Biochemist: The target is the small subunit of bacterial exodeoxyribonuclease 7: MTEKTKRKEEPVGEPGSFEDAIERLETLVAGLESGEVPLEKSVKAFEEGQRLIAYCEKTLKAAEQALKQIAADADKALGNRDEPK

The starting binder is a nanobody: EVQLAESGGGLVEPGGSLRLSCAASGRSISNFIMGWGRQAPGKQRELVATILPGGITNYVDSVKGRFTISRDNAKNTVYLQMNSLKPEDTAVYYCNARVASISRGIEESWGQGTQVTVSS

Co-folded model of the target and the binder:
């Protein structure tokens, strides 16, 4: 249980999960499509999008590695006759 | 499903200031584009100020330099500071929230509005 205190200073703009990052990215794109990013701020919008994409890529790679490790651990523990990968 | 409740409207003399607040509930607004629209009598509602989740703001020319949108995600609240008010700013002001979803596209919500009257 996360408790509330006077020192609640979560980083603004940091995604909390892959799903959160995807939602932010989709919302950023929607803002660009609707003209809600002034031209002079387009570099900042692009940088924000790149940061969110990088976060998503990192998170997916970590999930992929975790799944491969779980499968390898299960094969070893069970003496599985399947084709290990 | 975000619900929006505006407050802070009222009657003000030209040149005066007002600060509007929009309290959001039902969902965190952290990922939303938040905004303020206004609708004057006989006119279509127009967005006048928006703020993206990352803090990028945009304003229509008629309010640029006079209005400032801000957000406080911890309080789930959005503000519009309105300075140097003019009679043409008279309108019902509405809070707006938009978020994109892969499965549903853009979800948009509007509040019930708060009246701002600038009398000459």
């Amino acid at each position: 249980m996360t408790e509330k205190t006077k020192r609640k200073e979560e980083p603004v703009g940091e995604p909390g999960s892959f799903e959160d990052a995807i939602e932010r990215l989709e919302t950023l794109v929607a803002g660009l499509e609707s003209g809600e990013v002034p031209l002079e701020k387009s570099v900042k919008a692009f940088e924000e999008g790149q940061r969110l994409i990088a976060y998503c890529e990192k998170t997916l790679k970590a999930a992929e590695q975790a799944l491969k490790q779980i499968a390898a651990d299960a094969d070893k523990a069970l003496g599985n006759r399947d084709e290990p990968k | 499903e975000v619900q929006l409740a505006e407050s802070g409207g009222g009657l003000v003399e030209p040149g005066g200031s007002l600060r509007l607040s929009c309290a959001a509930s039902g969902r965190s607004i952290s990922n939303f584009i938040m905004g303020w629209g206004r609708q004057a009598p006989g006119k279509q509602r127009e967005l006048v100020a928006t703020i993206l989740p990352g803090g990028i703001t945009n304003y229509v020319d008629s309010v640029k330099g006079r209005f400032t949108i801000s957000r406080d995600n911890a309080k789930n609240t959005v503000y519009l500071q309105m300075n140097s008010l003019k009679p043409e700013d008279t309108a019902v002001y509405y809070c707006n929230a938009r978020v994109a979803s892969i499965s549903r596209g853009i979800e948009e919500s509007w509040g019930q509005g708060t009246q701002v009257t600038v009398s000459s």

Where do they meet?

Structural biologist: On a mostly helical target surface, roughly Asp20 to Glu48, where charged residues accompany an uncharged patch including Thr27, Leu28, Ala30 and Gly31. A loop adds Glu36, Val37 and Pro38. Every structure and binding effect we discuss is computed, not measured. Numbering runs sequentially along each chain, without an antibody scheme.

Biochemist: Call the best design so far the baseline. How does a variant with N31Y and R98M compare?

Structural biologist: It ranks lower. The binder's Asn31, in CDR1, hydrogen-bonds to target Asp20, Glu23 and Arg24, while its Arg98, in CDR3, forms a salt bridge with target Glu36. Tyrosine's bulk or methionine's lack of charge could be responsible, but the variant has no reliable placement to inspect.

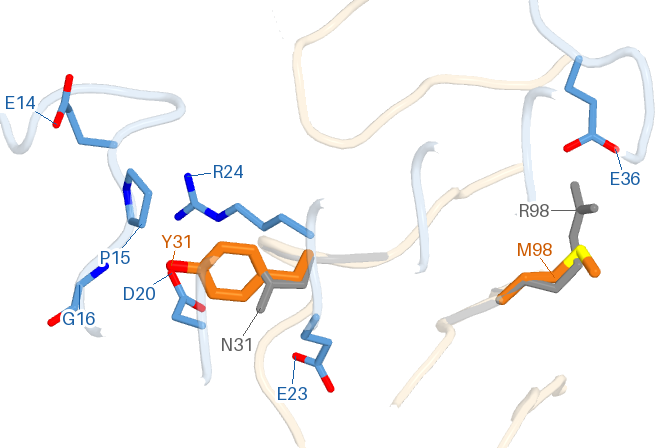
N31Y and R98M overlaid on the earlier pose near target Asp20, Glu23, Arg24 and Glu36, with old side chains gray, new ones orange and target residues blue. Only one of the repeated predictions is pictured each time, with dashes for its possible hydrogen bonds; only those that persist from model to model count as bonds in the text.

Biochemist: What about V99Y and I102Y in CDR3?

Structural biologist: That pair also ranks lower. Binder Val99 rests against target Glu23, and binder Ile102 meets target Glu26 through packing and a backbone hydrogen bond. Aromatic rings may crowd that helix, though their positions are uncertain.

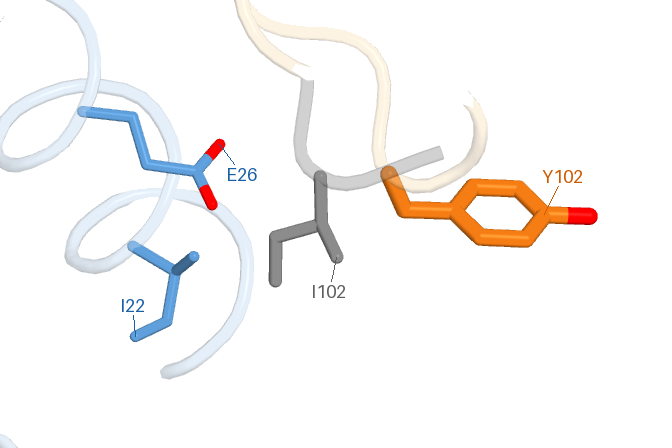
I102Y beside target Ile22 and Glu26.

Biochemist: And I106L, in the same loop?

Structural biologist: The ranking hardly moves. Isoleucine sits against target Ala30, whereas the equally hydrophobic leucine only grazes it. The baseline stays.

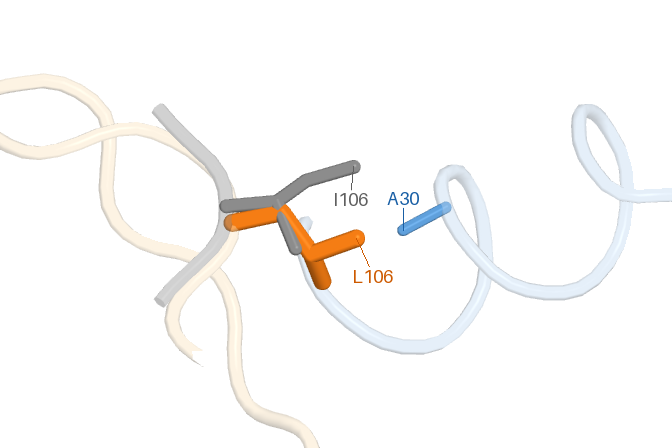
I106L beside target Ala30.

Biochemist: What happens with I33F, T50I, I56Y and S101T?

Structural biologist: They rank about level and are not kept. The pose changes, however. Binder residue 33 moves from target Thr27 to Val43 and Phe46, and residue 50 from target Glu36 to Leu39, both more hydrophobic surroundings. Binder residue 56 trades target Lys41, Lys44 and Ala45 for Leu32 and a hydrogen bond to Ser42, while residue 101 loses its faint contact with target Glu26.

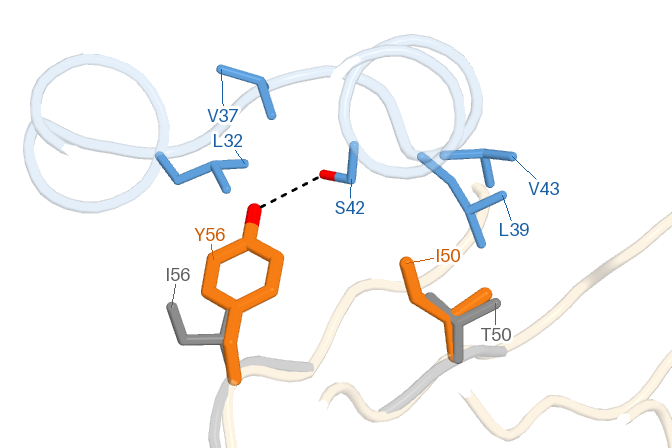
I56Y and T50I near target Leu32, Leu39 and Ser42, with the old binder overlaid on the new pose.

Biochemist: How about R27K with A100I?

Structural biologist: This variant ranks lower. Binder Arg27, in CDR1, pairs with target Glu23, and binder Ala100, in CDR3, lies against target Glu26 with a backbone hydrogen bond to Thr27. Lysine's shorter reach or isoleucine's bulk might interfere, but no dependable pose emerges.

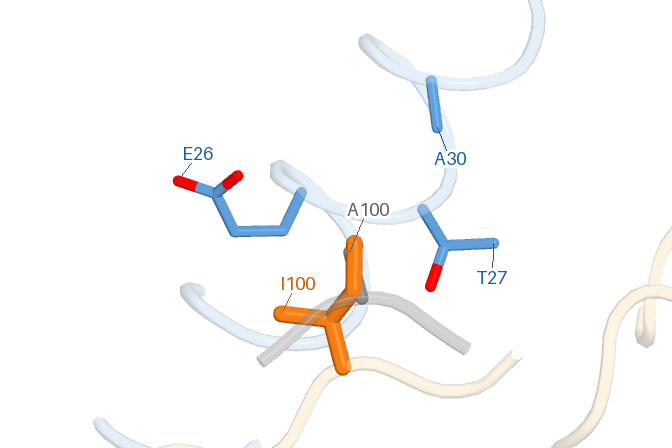
A100I near target Glu26, Thr27 and Ala30.

Biochemist: And R27H with R98S?

Structural biologist: Lower again. The binder gives up the arginines that form salt bridges with target Glu23 and Glu36, and its placement becomes uncertain. Losing positive charge beside those acids is a plausible cause.

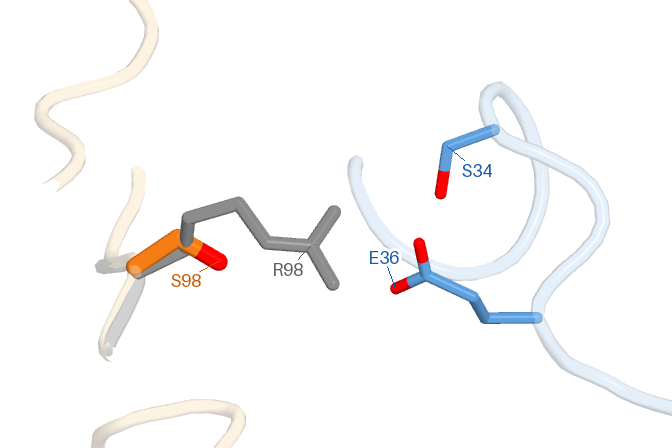
R98S overlaid on the earlier pose near target Ser34 and Glu36.

Biochemist: What do I33W in CDR1 and N58F in CDR2 do?

Structural biologist: Together they rank higher and become the baseline. Where isoleucine reaches only target Thr27, tryptophan also covers Leu28, Gly31, Glu36 and Val37. Phenylalanine keeps asparagine's contacts with target Glu36 and Pro38 and adds Val37. The rings probably bury more nonpolar surface, though I cannot divide the credit. Elsewhere, binder framework Lys64 gains a salt bridge with target Glu40, binder Pro53 shifts from target Thr27 to Arg24, and binder Thr57 loses a hydrogen bond to target Lys41, retaining the backbone one.

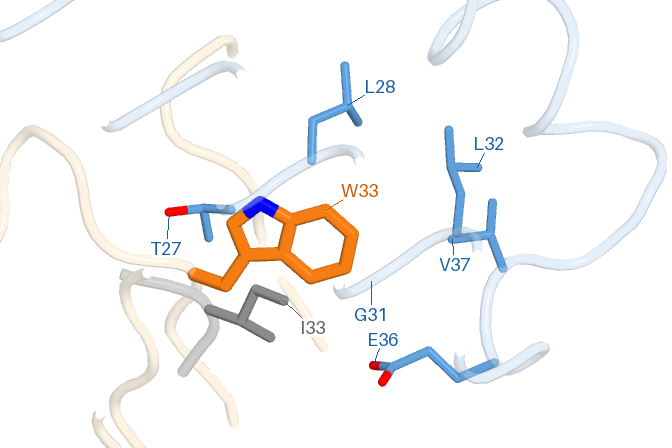
I33W among target Thr27, Leu28, Gly31, Glu36 and Val37.

Biochemist: What about E107Y in CDR3?

Structural biologist: It ranks higher and is carried forward. Neither the glutamate nor the tyrosine touches the target consistently, so the contacts do not explain the gain.

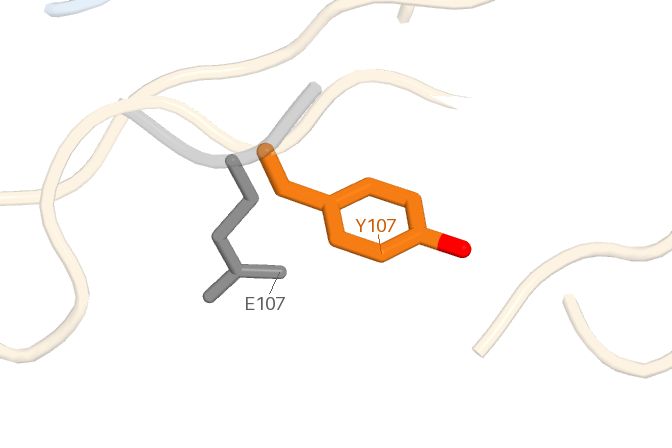
E107Y, with no target residue close enough to draw.

Biochemist: And L52I, S101H, I102K and I106M?

Structural biologist: The set ranks higher, making a new baseline. Binder Met106 settles against target Thr27 and Ala30, where isoleucine only brushes Ala30, and binder Ala100 gains packing against target Glu26 and Thr27. Binder residues 101 and 102 let go of target Glu26, while residue 52 still just skims target Leu28. Methionine's flexible reach may help, but its effect is not isolated.

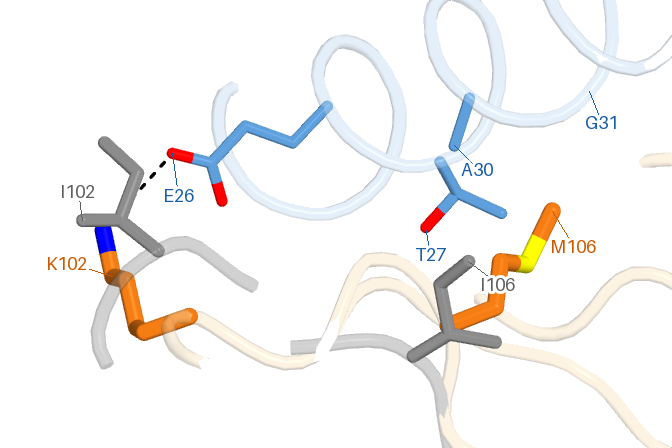
I106M and I102K near target Glu26, Thr27 and Ala30.

Biochemist: How does I56M in CDR2 fare?

Structural biologist: It ranks lower. Isoleucine lies against target Lys41, Lys44 and Ala45, and methionine loses Lys41. Lysines have hydrocarbon stems, and isoleucine's size and shape seem to suit them better.

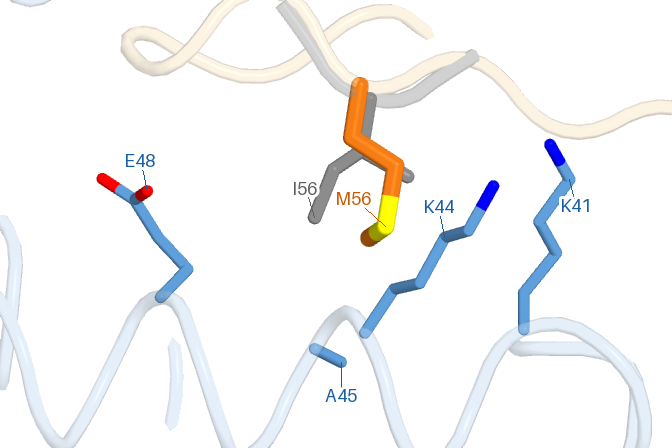
I56M beside target Lys41, Lys44 and Ala45.

Biochemist: What about F58Y, R98T, K102Y and M106R?

Structural biologist: That combination ranks far lower, with no trustworthy pose. It removes the charge that pairs with target Glu36, adds a hydroxyl to the ring facing the target loop, and puts a charge where methionine meets target Thr27 and Ala30. Any of these could hurt. Binder Lys102 has no stable contact to lose.

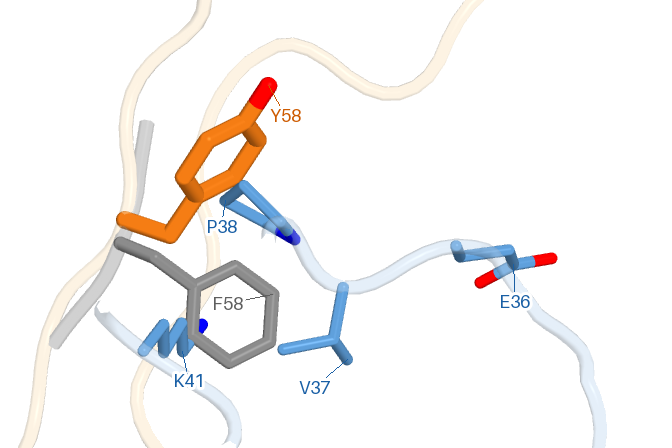
F58Y near target Glu36, Val37 and Pro38.

Biochemist: And W33V alone?

Structural biologist: Far lower, and the binder can no longer be placed reliably. Valine is presumably too small to span the target surface that tryptophan covers, from helical Thr27 to Val37 in the loop. This single mutation shows how much the baseline depends on its Trp33.

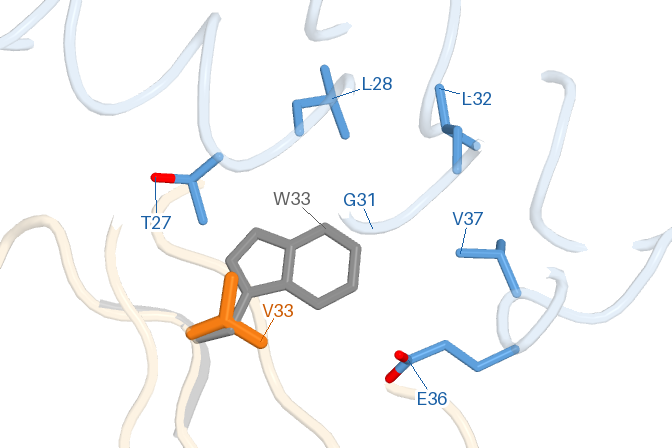
W33V overlaid on the earlier pose near target Thr27, Leu28, Gly31 and Val37.

Biochemist: What comes of I56Y, T57E, V99R and A100Y?

Structural biologist: The variant ranks far lower. In the baseline, binder Ile56 and Thr57 engage target Lys41, Val99 meets target Glu23, and Ala100 sits close against target Glu26 and Thr27. Larger side chains may not fit there, but the new arrangement is too uncertain to say.

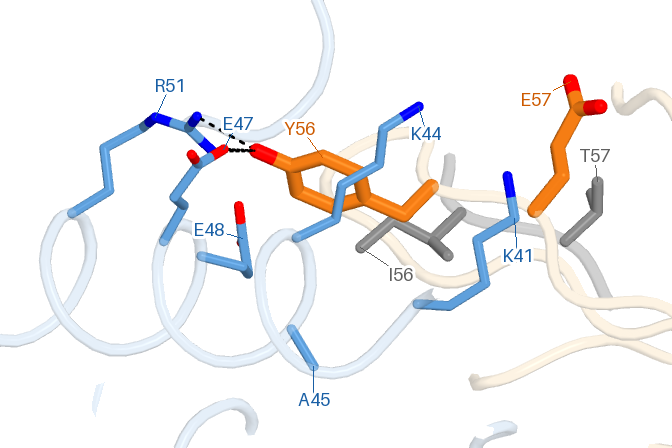
I56Y and T57E near target Lys41, Lys44, Ala45 and Glu48.

Biochemist: How about W33Y with I52V?

Structural biologist: They rank far lower. Tyrosine keeps most of tryptophan's contacts and hydrogen-bonds to the backbone of target Leu28, but misses Val37. Binder residue 52 still grazes target Leu28. Binder Lys64 loses its salt bridge with target Glu40, and binder Asn31 swaps packing against target Asp20 for a hydrogen bond to its backbone. I suspect the smaller ring, although I52V could contribute.

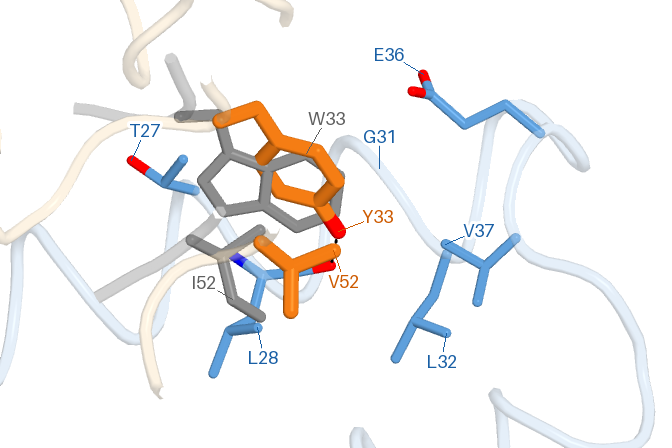
W33Y and I52V near target Thr27, Leu28, Gly31 and Val37.

Biochemist: And T57V with R98G?

Structural biologist: This pair ranks far below the baseline and has no convincing pose. Valine could in principle keep threonine's backbone hydrogen bond to target Lys41, but glycine cannot form the salt bridge with target Glu36, so R98G seems the likelier cause.

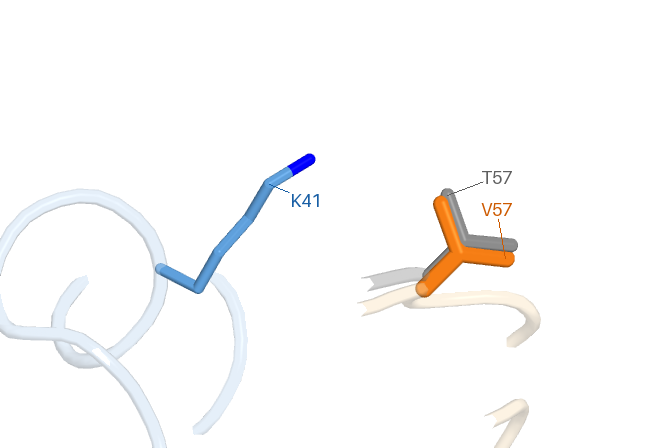
T57V overlaid on the earlier pose beside target Lys41.

Biochemist: What about N31D and R98Q?

Structural biologist: Again far lower. Aspartate brings negative charge to where asparagine bonds with target Asp20 and Glu23, and glutamine offers target Glu36 no countercharge. Poorer electrostatics is a reasonable inference, though the placement is unresolved.

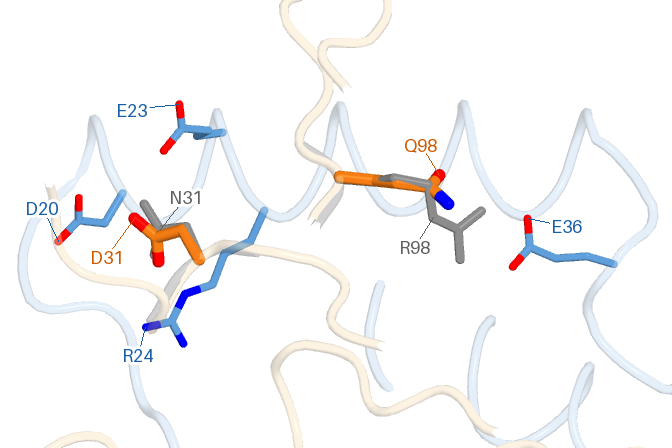
N31D and R98Q overlaid on the earlier pose near target Asp20, Glu23, Arg24 and Glu36.

Biochemist: How do P53S, I56T, R98Y and A100G compare?

Structural biologist: They rank far lower. The mutations strip nonpolar surface from side chains facing target Arg24, Lys41, Lys44, Ala45, Glu26 and Thr27, and remove the arginine paired with target Glu36. Without a credible pose, I cannot tell which loss matters most.

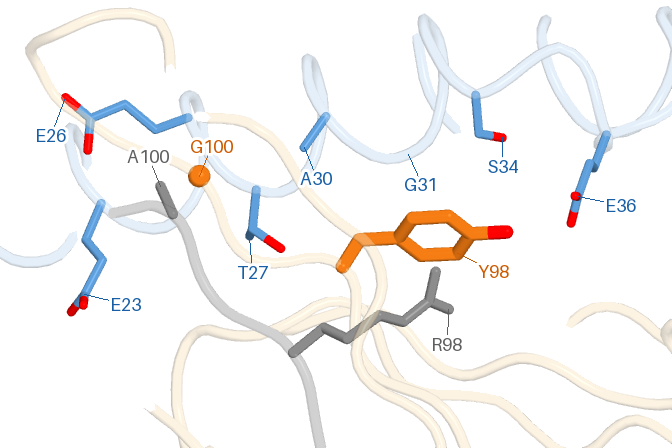
R98Y and A100G near target Glu26, Thr27 and Glu36.

Biochemist: And P53Y, G54S, I56V and V99T?

Structural biologist: This variant ranks far lower too. Binder Tyr53 extends from target Arg24 to Glu48 and Leu52, Ser54 firms up a marginal contact with target Glu48, and Thr99 replaces packing with hydrogen bonds to target Glu23 and Thr27. Binder Val56, however, keeps only target Lys41. Losing target Lys44 and Ala45 may outweigh the additions.

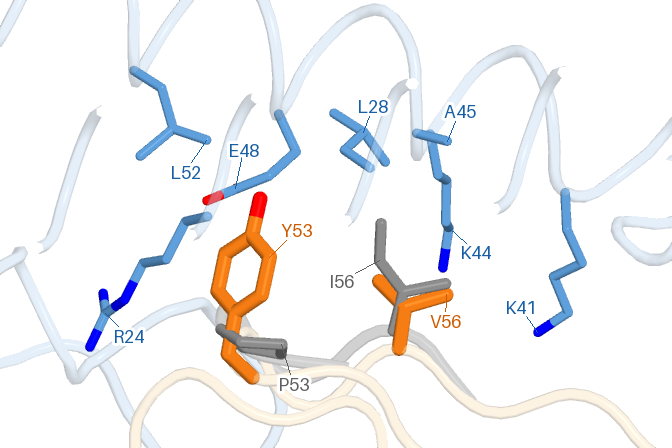
P53Y and I56V near target Arg24, Lys41, Lys44, Glu48 and Leu52.

Biochemist: Which design is best overall?

Structural biologist: The one carrying I33W, L52I, N58F, S101H, I102K, I106M and E107Y. It ranks far higher than the start, with moderate confidence in its predicted interface. Its sequence is: EVQLAESGGGLVEPGGSLRLSCAASGRSISNFWMGWGRQAPGKQRELVATIIPGGITFYVDSVKGRFTISRDNAKNTVYLQMNSLKPEDTAVYYCNARVAHKSRGMYESWGQGTQVTVSS

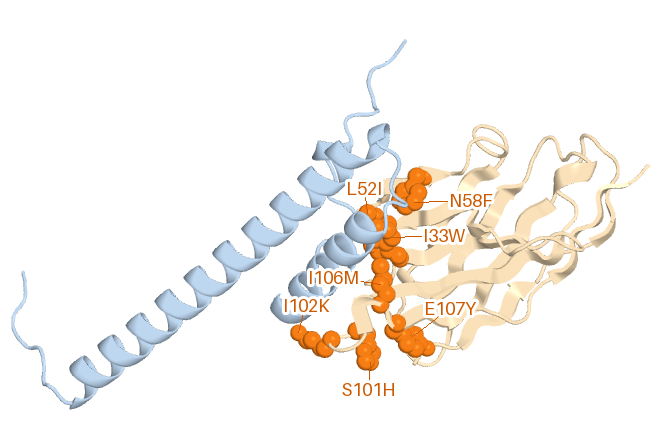
The final complex, with the target pale blue, the binder pale orange and side chains that differ from the start as orange spheres.

Biochemist: So what does this target want from a binder?

Structural biologist: The predictions favor hydrophobic packing flanked by matching polar groups. Single mutations support binder Trp33, a broad ring spanning the target's helix and loop, and Ile56, a branched side chain against target Lys41, Lys44 and Ala45. Combined mutations support an aromatic Phe58 on the target loop, and a small Ala100 and flexible Met106 beside target Thr27. Binder Tyr107 is favored for reasons the contacts do not reveal.

Around that core, the predictions favor keeping the binder's neutral, hydrogen-bonding Asn31, with its Arg27, Lys64 and Arg98 facing target Glu23, Glu40 and Glu36, respectively. Every variant lacking Arg98 ranks lower, although none changes it alone. The predictions argue against removing that charge, shrinking residue 33, reshaping residue 56 in this pose, or adding bulk at binder positions 99 and 100.